A binder at this site has to satisfy two kinds of chemistry at once. On this largely helical face of a plasmid stabilization protein from Providencia, nonpolar side chains lie beside lysines, arginines and carboxylates. Covering nonpolar surface is generally favorable, but stripping water from a charge is costly unless a partner replaces it.

The target sequence is: MIINFKYTETFLSIIKDQGLDKKLVNTILDRFERHLNSFPECCGVHVYLQEIGVTKYRGYISPENYTLLYSYENKGNVVTVHAILHQRQDIQKLLFNRIIER

The starting binder, a nanobody, is: AVQLQASGGGFVQPGGSLRLSCAASGFTDDGLRMNWFRQAPGKEREFVSEINEGSGPPYYADSVKGRFTISRDNSKNTVYLQMNSLRAEDTATYYCAKKEFDLELGERKRYWGQGTQVTVSS

Co-folded model of the target and the binder:
């Protein structure tokens, strides 16, 4: 299966603003992309987002304890990565800034 | 300009061994997170092996696990693929590849080397 991975401006700005290590990010993305190419629907809707009625985004939790918020469009096999988070409170900040679409 | 130079291919009998090399230059990422892929005539390019920057083991496709070993030498910016117990089905052009995240374009691009031919036949 061939998945087209896209990365949003929000995802990019999080990396820059928080000064995330590029080697760490690339390691996480390599695992994420490899896993999703085999099982694009492996991950459920993020628990916190589901609790507030936001069901568009899935959560992949890396071994380094980072969460990638992504969406999958099976028509066209597109995965869009919207954010990289370390803690639950980053999701609240994203919603407060109206970054994640409801 | 970024470059990946794969070498070390050749002709070998079944059961033989080859060691491929991939030298990388021009990349902004100072780690050697690299992949090997292969493509036989008339087939799609397939994943072979990956080496990561973390402490975990490399990853291998099931078809080569136990026979192929990926390693790296950071002082030479080079990744190796040691191929043992070669079979006719391993005949292919072998490509090394590297993904780099381009923050300006917002995409992870995979860069490919030119490839090196491995032919396993009696």
């Amino acid at each position: 299966m061939i998945i087209n991975f896209k990365y949003t401006e929000t995802f990019l700005s999080i990396i820059k603003d928080q000064g995330l290590d590029k080697k760490l990010v690339n390691t996480i993305l390599d695992r994420f992309e490899r896993h999703l190419n085999s099982f694009p629907e492996c991950c459920g809707v993020h628990v916190y987002l589901q609790e507030i009625g936001v069901t568009k985004y899935r959560g992949y939790i890396s071994p380094e304890n980072y969460t990638l918020l992504y969406s999958y469009e099976n028509k066209g096999n597109v995965v869009t990565v919207h954010a990289i988070l370390h803690q639950r409170q980053d999701i609240q900040k994203l919603l407060f800034n109206r970054i994640i679409e409801r | 300009a970024v470059q990946l130079q794969a070498s070390g291919g050749g002709f070998v009998q079944p059961g033989g061994s080859l060691r491929l090399s991939c030298a990388a230059s021009g990349f902004t990422d100072d780690g050697l997170r690299m992949n090997w892929f292969r493509q036989a005539p008339g087939k799609e390019r397939e994943f072979v092996s990956e080496i990561n920057e973390g402490s975990g083991p490399p990853y291998y496709a099931d078809s080569v696990k136990g026979r192929f070993t990926i390693s790296r030498d950071n002082s030479k910016n080079t990744v190796y693929l040691q191929m043992n117990s070669l079979r006719a089905e391993d005949t292919a052009t072998y490509y090394c590849a590297k993904k780099e995240f381009d923050l300006e374009l917002g995409e992870r691009k995979r860069y490919w080397g030119q490839g090196t031919q491995v032919t396993v036949s009696s």

Every structure and outcome here reflects how a predictive model sees the interface, and none was measured in a laboratory. Residues are numbered sequentially along each chain rather than by an antibody convention. Each design is made from, and compared with, the best one so far, called the template.

## Design 1: Asp30 and Leu103

The binder mutations Asp30→Leu in CDR1 and Leu103→Gln in CDR3 come out behind in the prediction. Neither this design nor the starting nanobody is placed reliably on the target, so contacts cannot explain the loss. The start remains the template.

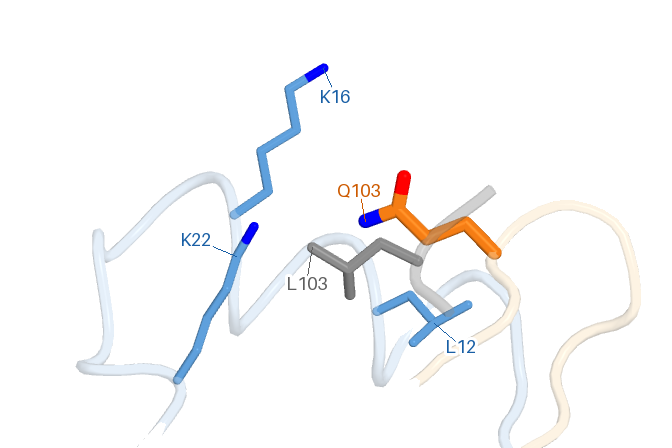
Leu103→Gln is shown with the old side chain in gray, the new one in orange, and target Leu12, Lys16 and Lys22 in blue. The close-ups each come from a single predicted structure, whose polar contacts are dashed; a bond that most other predictions lack is treated as absent in the text.

## Design 2: Glu53

For Glu53→Leu in CDR2, the predicted effect is negative. A carboxylate gives way to a hydrocarbon, but the docking is still too uncertain to interpret. Glu53 stays.

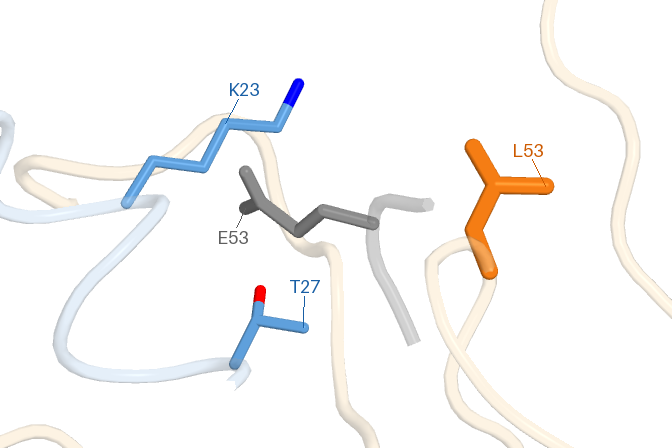
Glu53→Leu is shown with target Lys23 and Thr27.

## Design 3: Arg108

Arg108→Phe in CDR3 gives a large predicted gain and becomes the template. The nanobody now has a credible pose, with Phe108 lying against target Leu29, Asp30 and Glu33. Those acids might seem natural partners for arginine, but a flat ring can cover both the leucine and the carbon portions of the acidic side chains. That nonpolar fit is probably what this spot rewards.

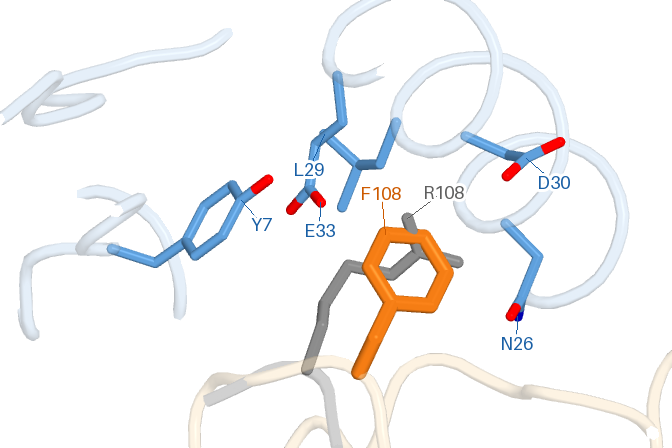
Arg108→Phe is shown with target Tyr7, Asn26, Leu29, Asp30 and Glu33.

## Design 4: Arg33 and Asn52

With Arg33→Ile in CDR1 and Asn52→Asp in CDR2, the nanobody is predicted to bind more tightly, and both mutations are carried forward. Arg33 forms a salt bridge with target Asp30 but also presses against the positive target Arg34, whereas the compact Ile33 rests on target Asn26 and Asp30. Asn52 has no consistent partner, while Asp52 pairs with target Arg31 despite lying near the negative target Asp30.

The pose also shifts. Binder Tyr59 meets target Arg34, binder residues 28 to 30 lose contacts with target Lys22 and Lys23, and binder Glu50 and Lys99 each approach a like charge. Relief of arginine crowding and the new ion pair could both contribute, but their shares cannot be separated.

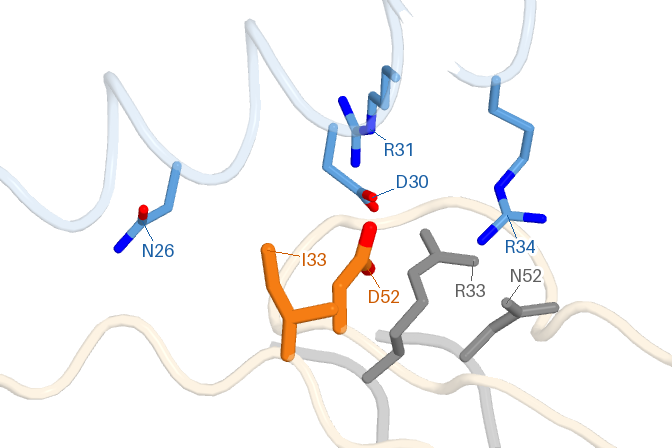
Arg33→Ile and Asn52→Asp are shown with target Asn26, Asp30, Arg31 and Arg34.

## Design 5: Ile33

Ile33→Tyr comes out far behind in the prediction, so isoleucine is kept. The tyrosine hydrogen-bonds to target Asp30 and Arg34, and nearby CDR1 residues gain contacts with target Lys23 and Asn26, but position 33 itself no longer lies against Asn26. A long aromatic side chain may fit this spot poorly, and hydrogen bonds to well-hydrated charges often repay little.

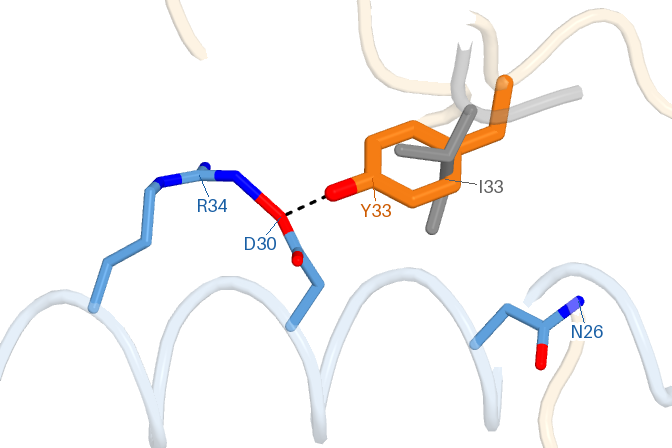
Ile33→Tyr is shown with target Asn26, Asp30 and Arg34.

## Design 6: Gly56 and Tyr59

Together, Gly56→Gln and Tyr59→Gln in CDR2 produce a large predicted loss, and neither is kept. Gly56 only grazes target Arg31, while Gln56 hydrogen-bonds to target Arg34, which also gains a salt bridge from binder Asp52. However, Gln59 does not replace the tyrosine's packing against Arg34, and binder Ile33 slips off target Asn26. The arginine may be better served by a ring than by extra polar partners, though losing glycine's backbone freedom could also matter.

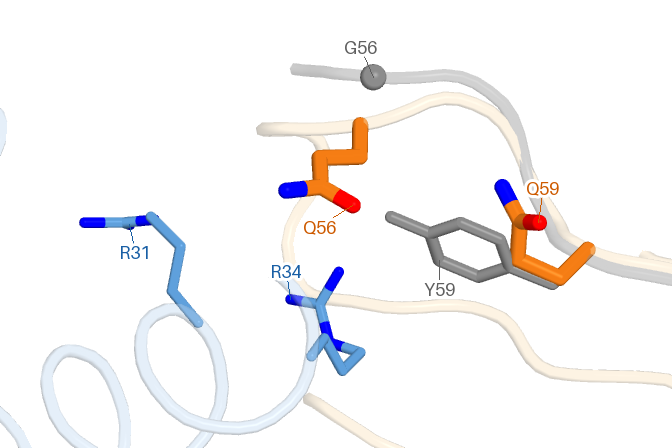
Gly56→Gln and Tyr59→Gln are shown with target Arg31 and Arg34, with the old binder superimposed on the new pose.

## Design 7: Asp29 and Glu53

Asp29→Gln in CDR1 and Glu53→Asp in CDR2 leave the prediction essentially unchanged, and the template stands. Position 29 gives up only a marginal contact with target Lys22. The shorter Asp53 still lies against target Lys23 but lacks the glutamate's salt bridge, which suggests that this particular bond is dispensable when the negative charge remains.

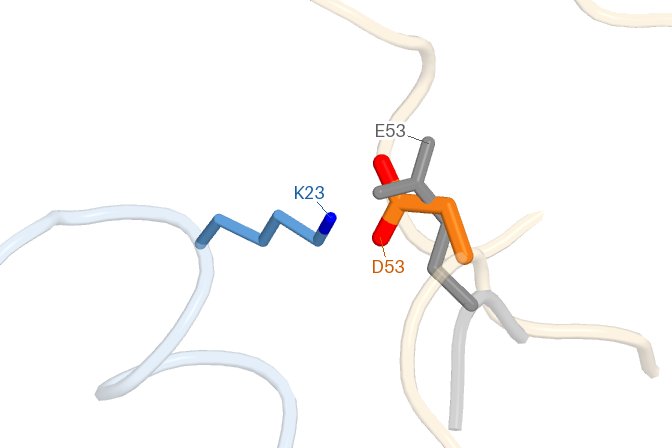
Glu53→Asp is shown with target Lys23.

## Design 8: Tyr59 and Lys99

The design carrying Tyr59→Asp in CDR2 and Lys99→Tyr in CDR3 is predicted to bind much more weakly and is set aside. Asp59 trades ring packing on target Arg34 for a salt bridge. Lys99, although close to that same arginine, pairs with target Asp30, while Tyr99 merely brushes target Asn26 and Asp30. The new ion pair apparently cannot make up for what is removed, but either mutation could be responsible.

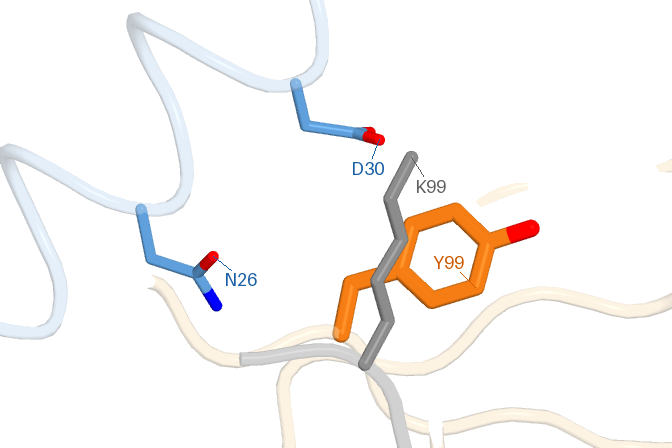
Lys99→Tyr is shown with target Asn26 and Asp30.

## Design 9: Phe101

Phe101→Trp in CDR3 has a negative predicted effect, and phenylalanine stays. Phe101 sits on a hydrophobic patch formed by target Tyr7, Leu12 and Leu29, with a backbone hydrogen bond to target Asn26. Tryptophan preserves most of this but contacts target Val25 in place of Leu12, which binder Leu103 picks up. The larger ring seems to be accommodated, though less comfortably.

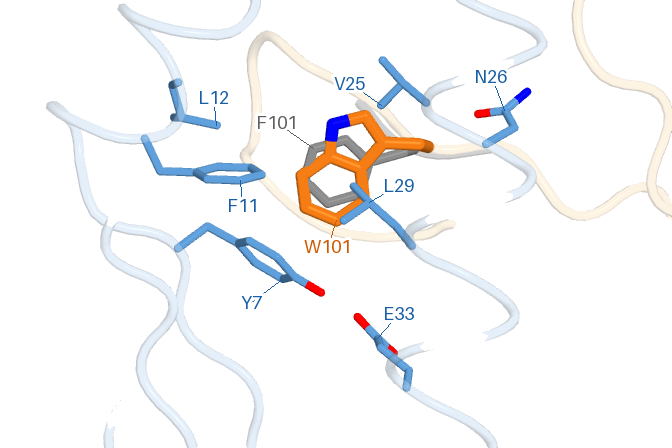
Phe101→Trp is shown with target Tyr7, Phe11, Leu12, Val25, Asn26, Leu29 and Glu33.

## Design 10: Pro57 and Leu103

Pro57→Arg in CDR2 and Leu103→Phe in CDR3 come out ahead in the prediction, and both enter the template. Leu103 reaches target Ile15, while Phe103 extends across target Ile15, Lys22 and Val25. Elsewhere, binder Asp30 settles against target Lys22, binder Asp52 hydrogen-bonds to target Thr27, and binder Lys99 is no longer close to target Arg34.

Wider nonpolar coverage is a plausible explanation, since neither residue at position 57 holds a target contact. Still, replacing a proline can reshape a loop, so the gain belongs to the pair.

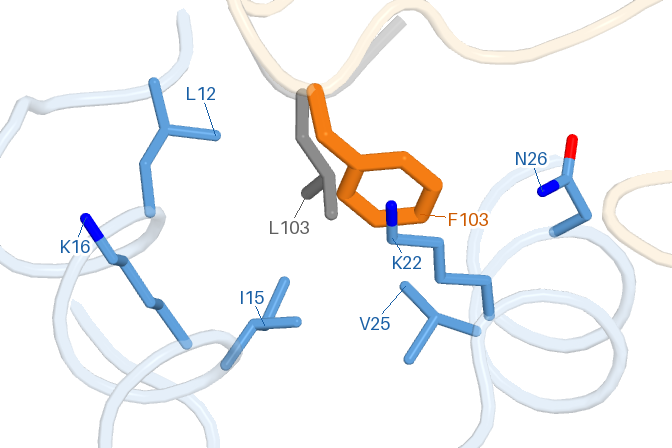
Leu103→Phe is shown with target Leu12, Ile15, Lys16, Lys22, Val25 and Asn26.

## Design 11: Asp52 and Glu53

The predicted effect of Asp52→Asn with Glu53→Leu is strongly negative, so both CDR2 acids remain. Asn52 keeps the hydrogen bond to target Thr27 and removes the like-charge pairing with target Asp30, but loses the packing on Thr27. Leu53 gives up the glutamate's now faint contact with target Lys23, and binder Ile33 leaves target Asn26. Removing negative charge beside such a basic surface may cost more than relieving a local repulsion saves.

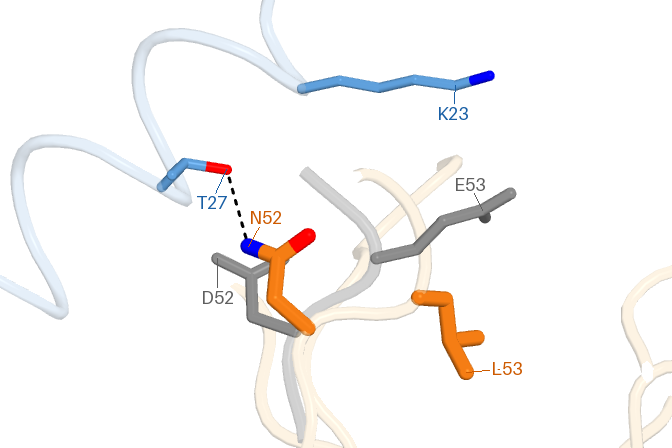
Asp52→Asn and Glu53→Leu are shown with target Lys23 and Thr27.

## Design 12: Gly31 and Phe108

Combining Gly31→Ser in CDR1 with Phe108→His in CDR3 brings a large predicted loss, and the template is unchanged. Where glycine hardly reaches target Asn26, serine hydrogen-bonds to it and also meets target Lys23. His108 hydrogen-bonds to target Glu33 but abandons the phenylalanine's packing on target Leu29 and Asp30. Binder Asp52 meanwhile exchanges target Thr27 for Arg31. Losing nonpolar contact at 108 would fit with design 3, although the serine may share the blame.

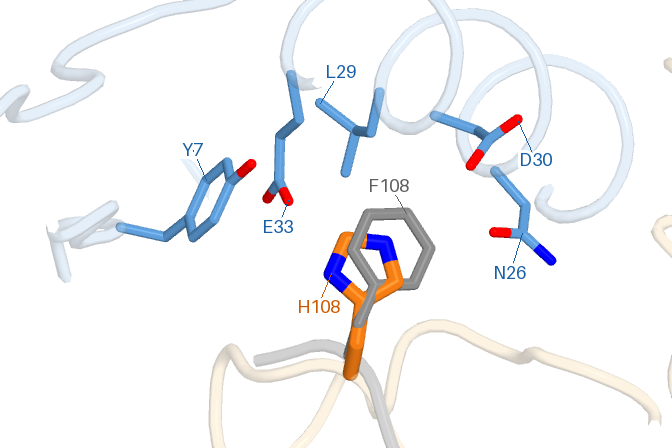
Phe108→His is shown with target Tyr7, Asn26, Leu29, Asp30 and Glu33.

## Design 13: Phe101

With Phe101→Val, the nanobody is predicted to bind far more weakly, and the mutation is dropped. The complex no longer has a dependable pose. Valine is probably too short to span target Tyr7, Leu12 and Leu29 as phenylalanine does. Taken with the tryptophan result, this suggests that the patch selects for size and shape as well as hydrophobicity.

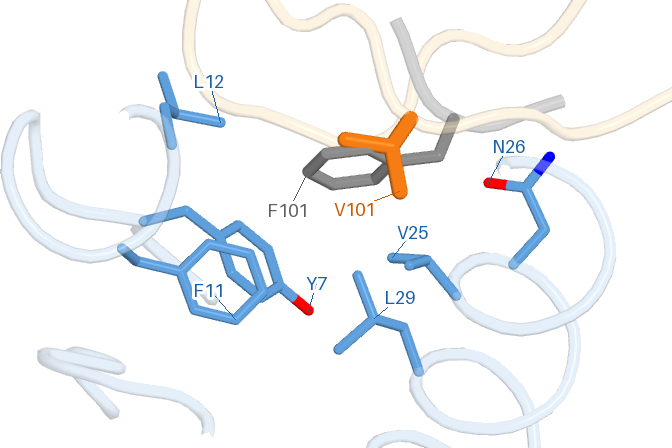
Phe101→Val is shown with target Tyr7, Phe11, Leu12, Val25, Asn26 and Leu29.

## Design 14: Gly31 and Gly106

Gly31→Leu in CDR1 and Gly106→Asp in CDR3 fall far behind in the prediction, and both glycines are retained. In the template, Gly31 skims target Asn26 and Gly106 skims target Tyr7 and Leu12, but the mutant cannot be placed with confidence. Leucine may crowd the helix, aspartate may bring charge too near the hydrophobic patch, or either loop may need glycine's flexibility.

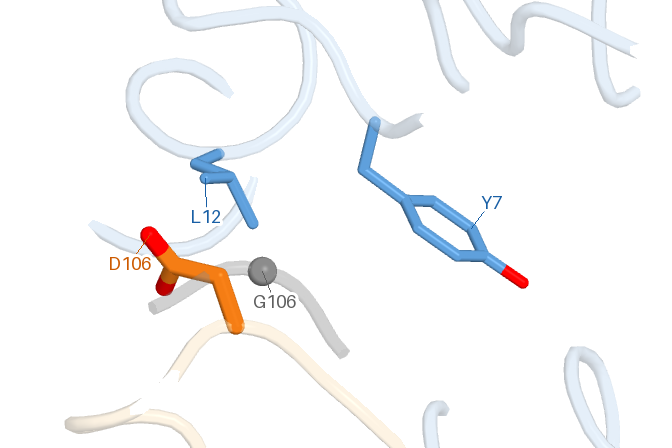
Gly106→Asp is shown with target Tyr7 and Leu12.

## Design 15: Leu32

Leu32→His in CDR1 registers a large predicted loss and is not kept. Both side chains lie against target Lys23, and the only contact lost is between binder Asp30 and target Lys22. The contacts do not account for an effect of this size.

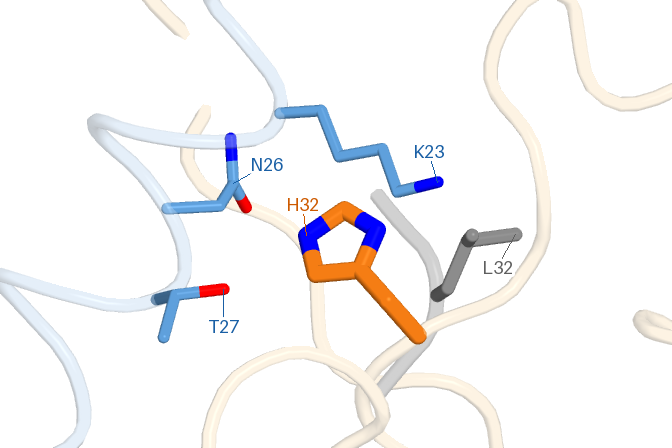
Leu32→His is shown with target Lys23, Asn26 and Thr27.

## Design 16: Glu53

For Glu53→Gln, the predicted effect is strongly negative, and glutamate stays. Its glancing contact with target Lys23 disappears, and binder Asp30 again leaves target Lys22, small changes for so large a result. Because glutamine preserves the shape while removing the charge, longer-range attraction to the target's lysines is a reasonable inference. It also fits the tolerated aspartate and the losses in both designs with leucine here.

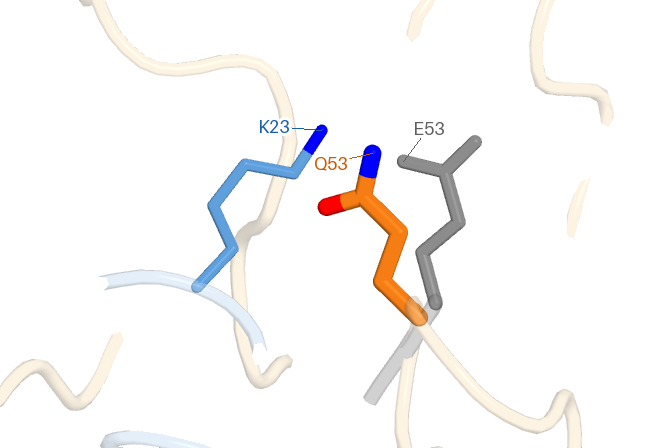
Glu53→Gln is shown with target Lys23.

## Design 17: Asp30 and Ile33

The CDR1 mutations Asp30→Pro and Ile33→Phe come out far behind in the prediction, and neither is adopted. Binder Asp30 rests on target Lys22 and makes backbone hydrogen bonds with target Lys23 and Asn26. Proline, which restricts the backbone and lacks an amide hydrogen, keeps none of these. Phe33 retains the isoleucine's contacts and adds target Thr27, while binder Asp52 leaves that threonine for target Arg34. Both the lost backbone bonds and the extra bulk at 33 are plausible causes.

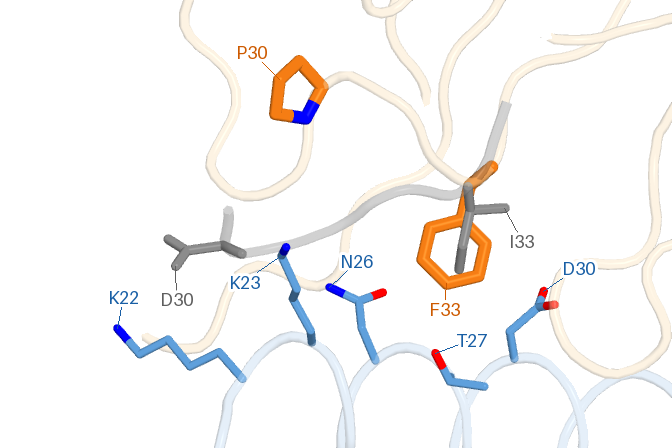
Ile33→Phe and Asp30→Pro are shown with target Lys22, Lys23, Asn26, Thr27 and Asp30.

## The resulting nanobody

Design 10 is the best overall, carrying Arg33→Ile, Asn52→Asp, Pro57→Arg, Leu103→Phe and Arg108→Phe. It comes out far ahead of the start in the prediction, with a confidently modelled interface.

Its sequence is: AVQLQASGGGFVQPGGSLRLSCAASGFTDDGLIMNWFRQAPGKEREFVSEIDEGSGRPYYADSVKGRFTISRDNSKNTVYLQMNSLRAEDTATYYCAKKEFDFELGEFKRYWGQGTQVTVSS

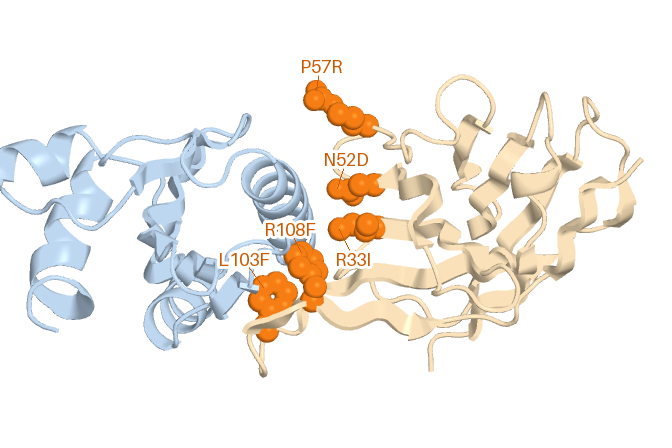
The whole complex is shown with the target in pale blue, the binder in pale orange, and side chains that differ from the start as orange spheres.

## What this target wants

The predictions favor phenylalanines in CDR3 covering the target's nonpolar surface: Phe101 on target Tyr7, Leu12 and Leu29, Phe108 on target Leu29, Asp30 and Glu33, and Phe103 on target Ile15, Lys22 and Val25. Single mutations support the choices at 101 and 108, while Phe103 is supported only together with Arg57.

Along the polar stretch of helix, they favor a compact Ile33 against target Asn26 and Asp30, Leu32 against target Lys23, and a residue at binder position 30 that preserves the backbone hydrogen bonds. Negative charge at 53 appears to matter despite little direct contact. The favored interface also places Asp52 at target Thr27, Lys99 at target Asp30, and Glu50 and the Tyr59 ring at target Arg34, though none of these is tested alone.

The predictions argue against a smaller or larger side chain at 101, a polar one at 108, aromatics at 33, histidine at 32 and neutral residues at 53. Paired mutations also suggest caution in replacing binder Gly31, Gly56 or Gly106. Above all, they disfavor trading well-fitted packing for an added hydrogen bond or salt bridge.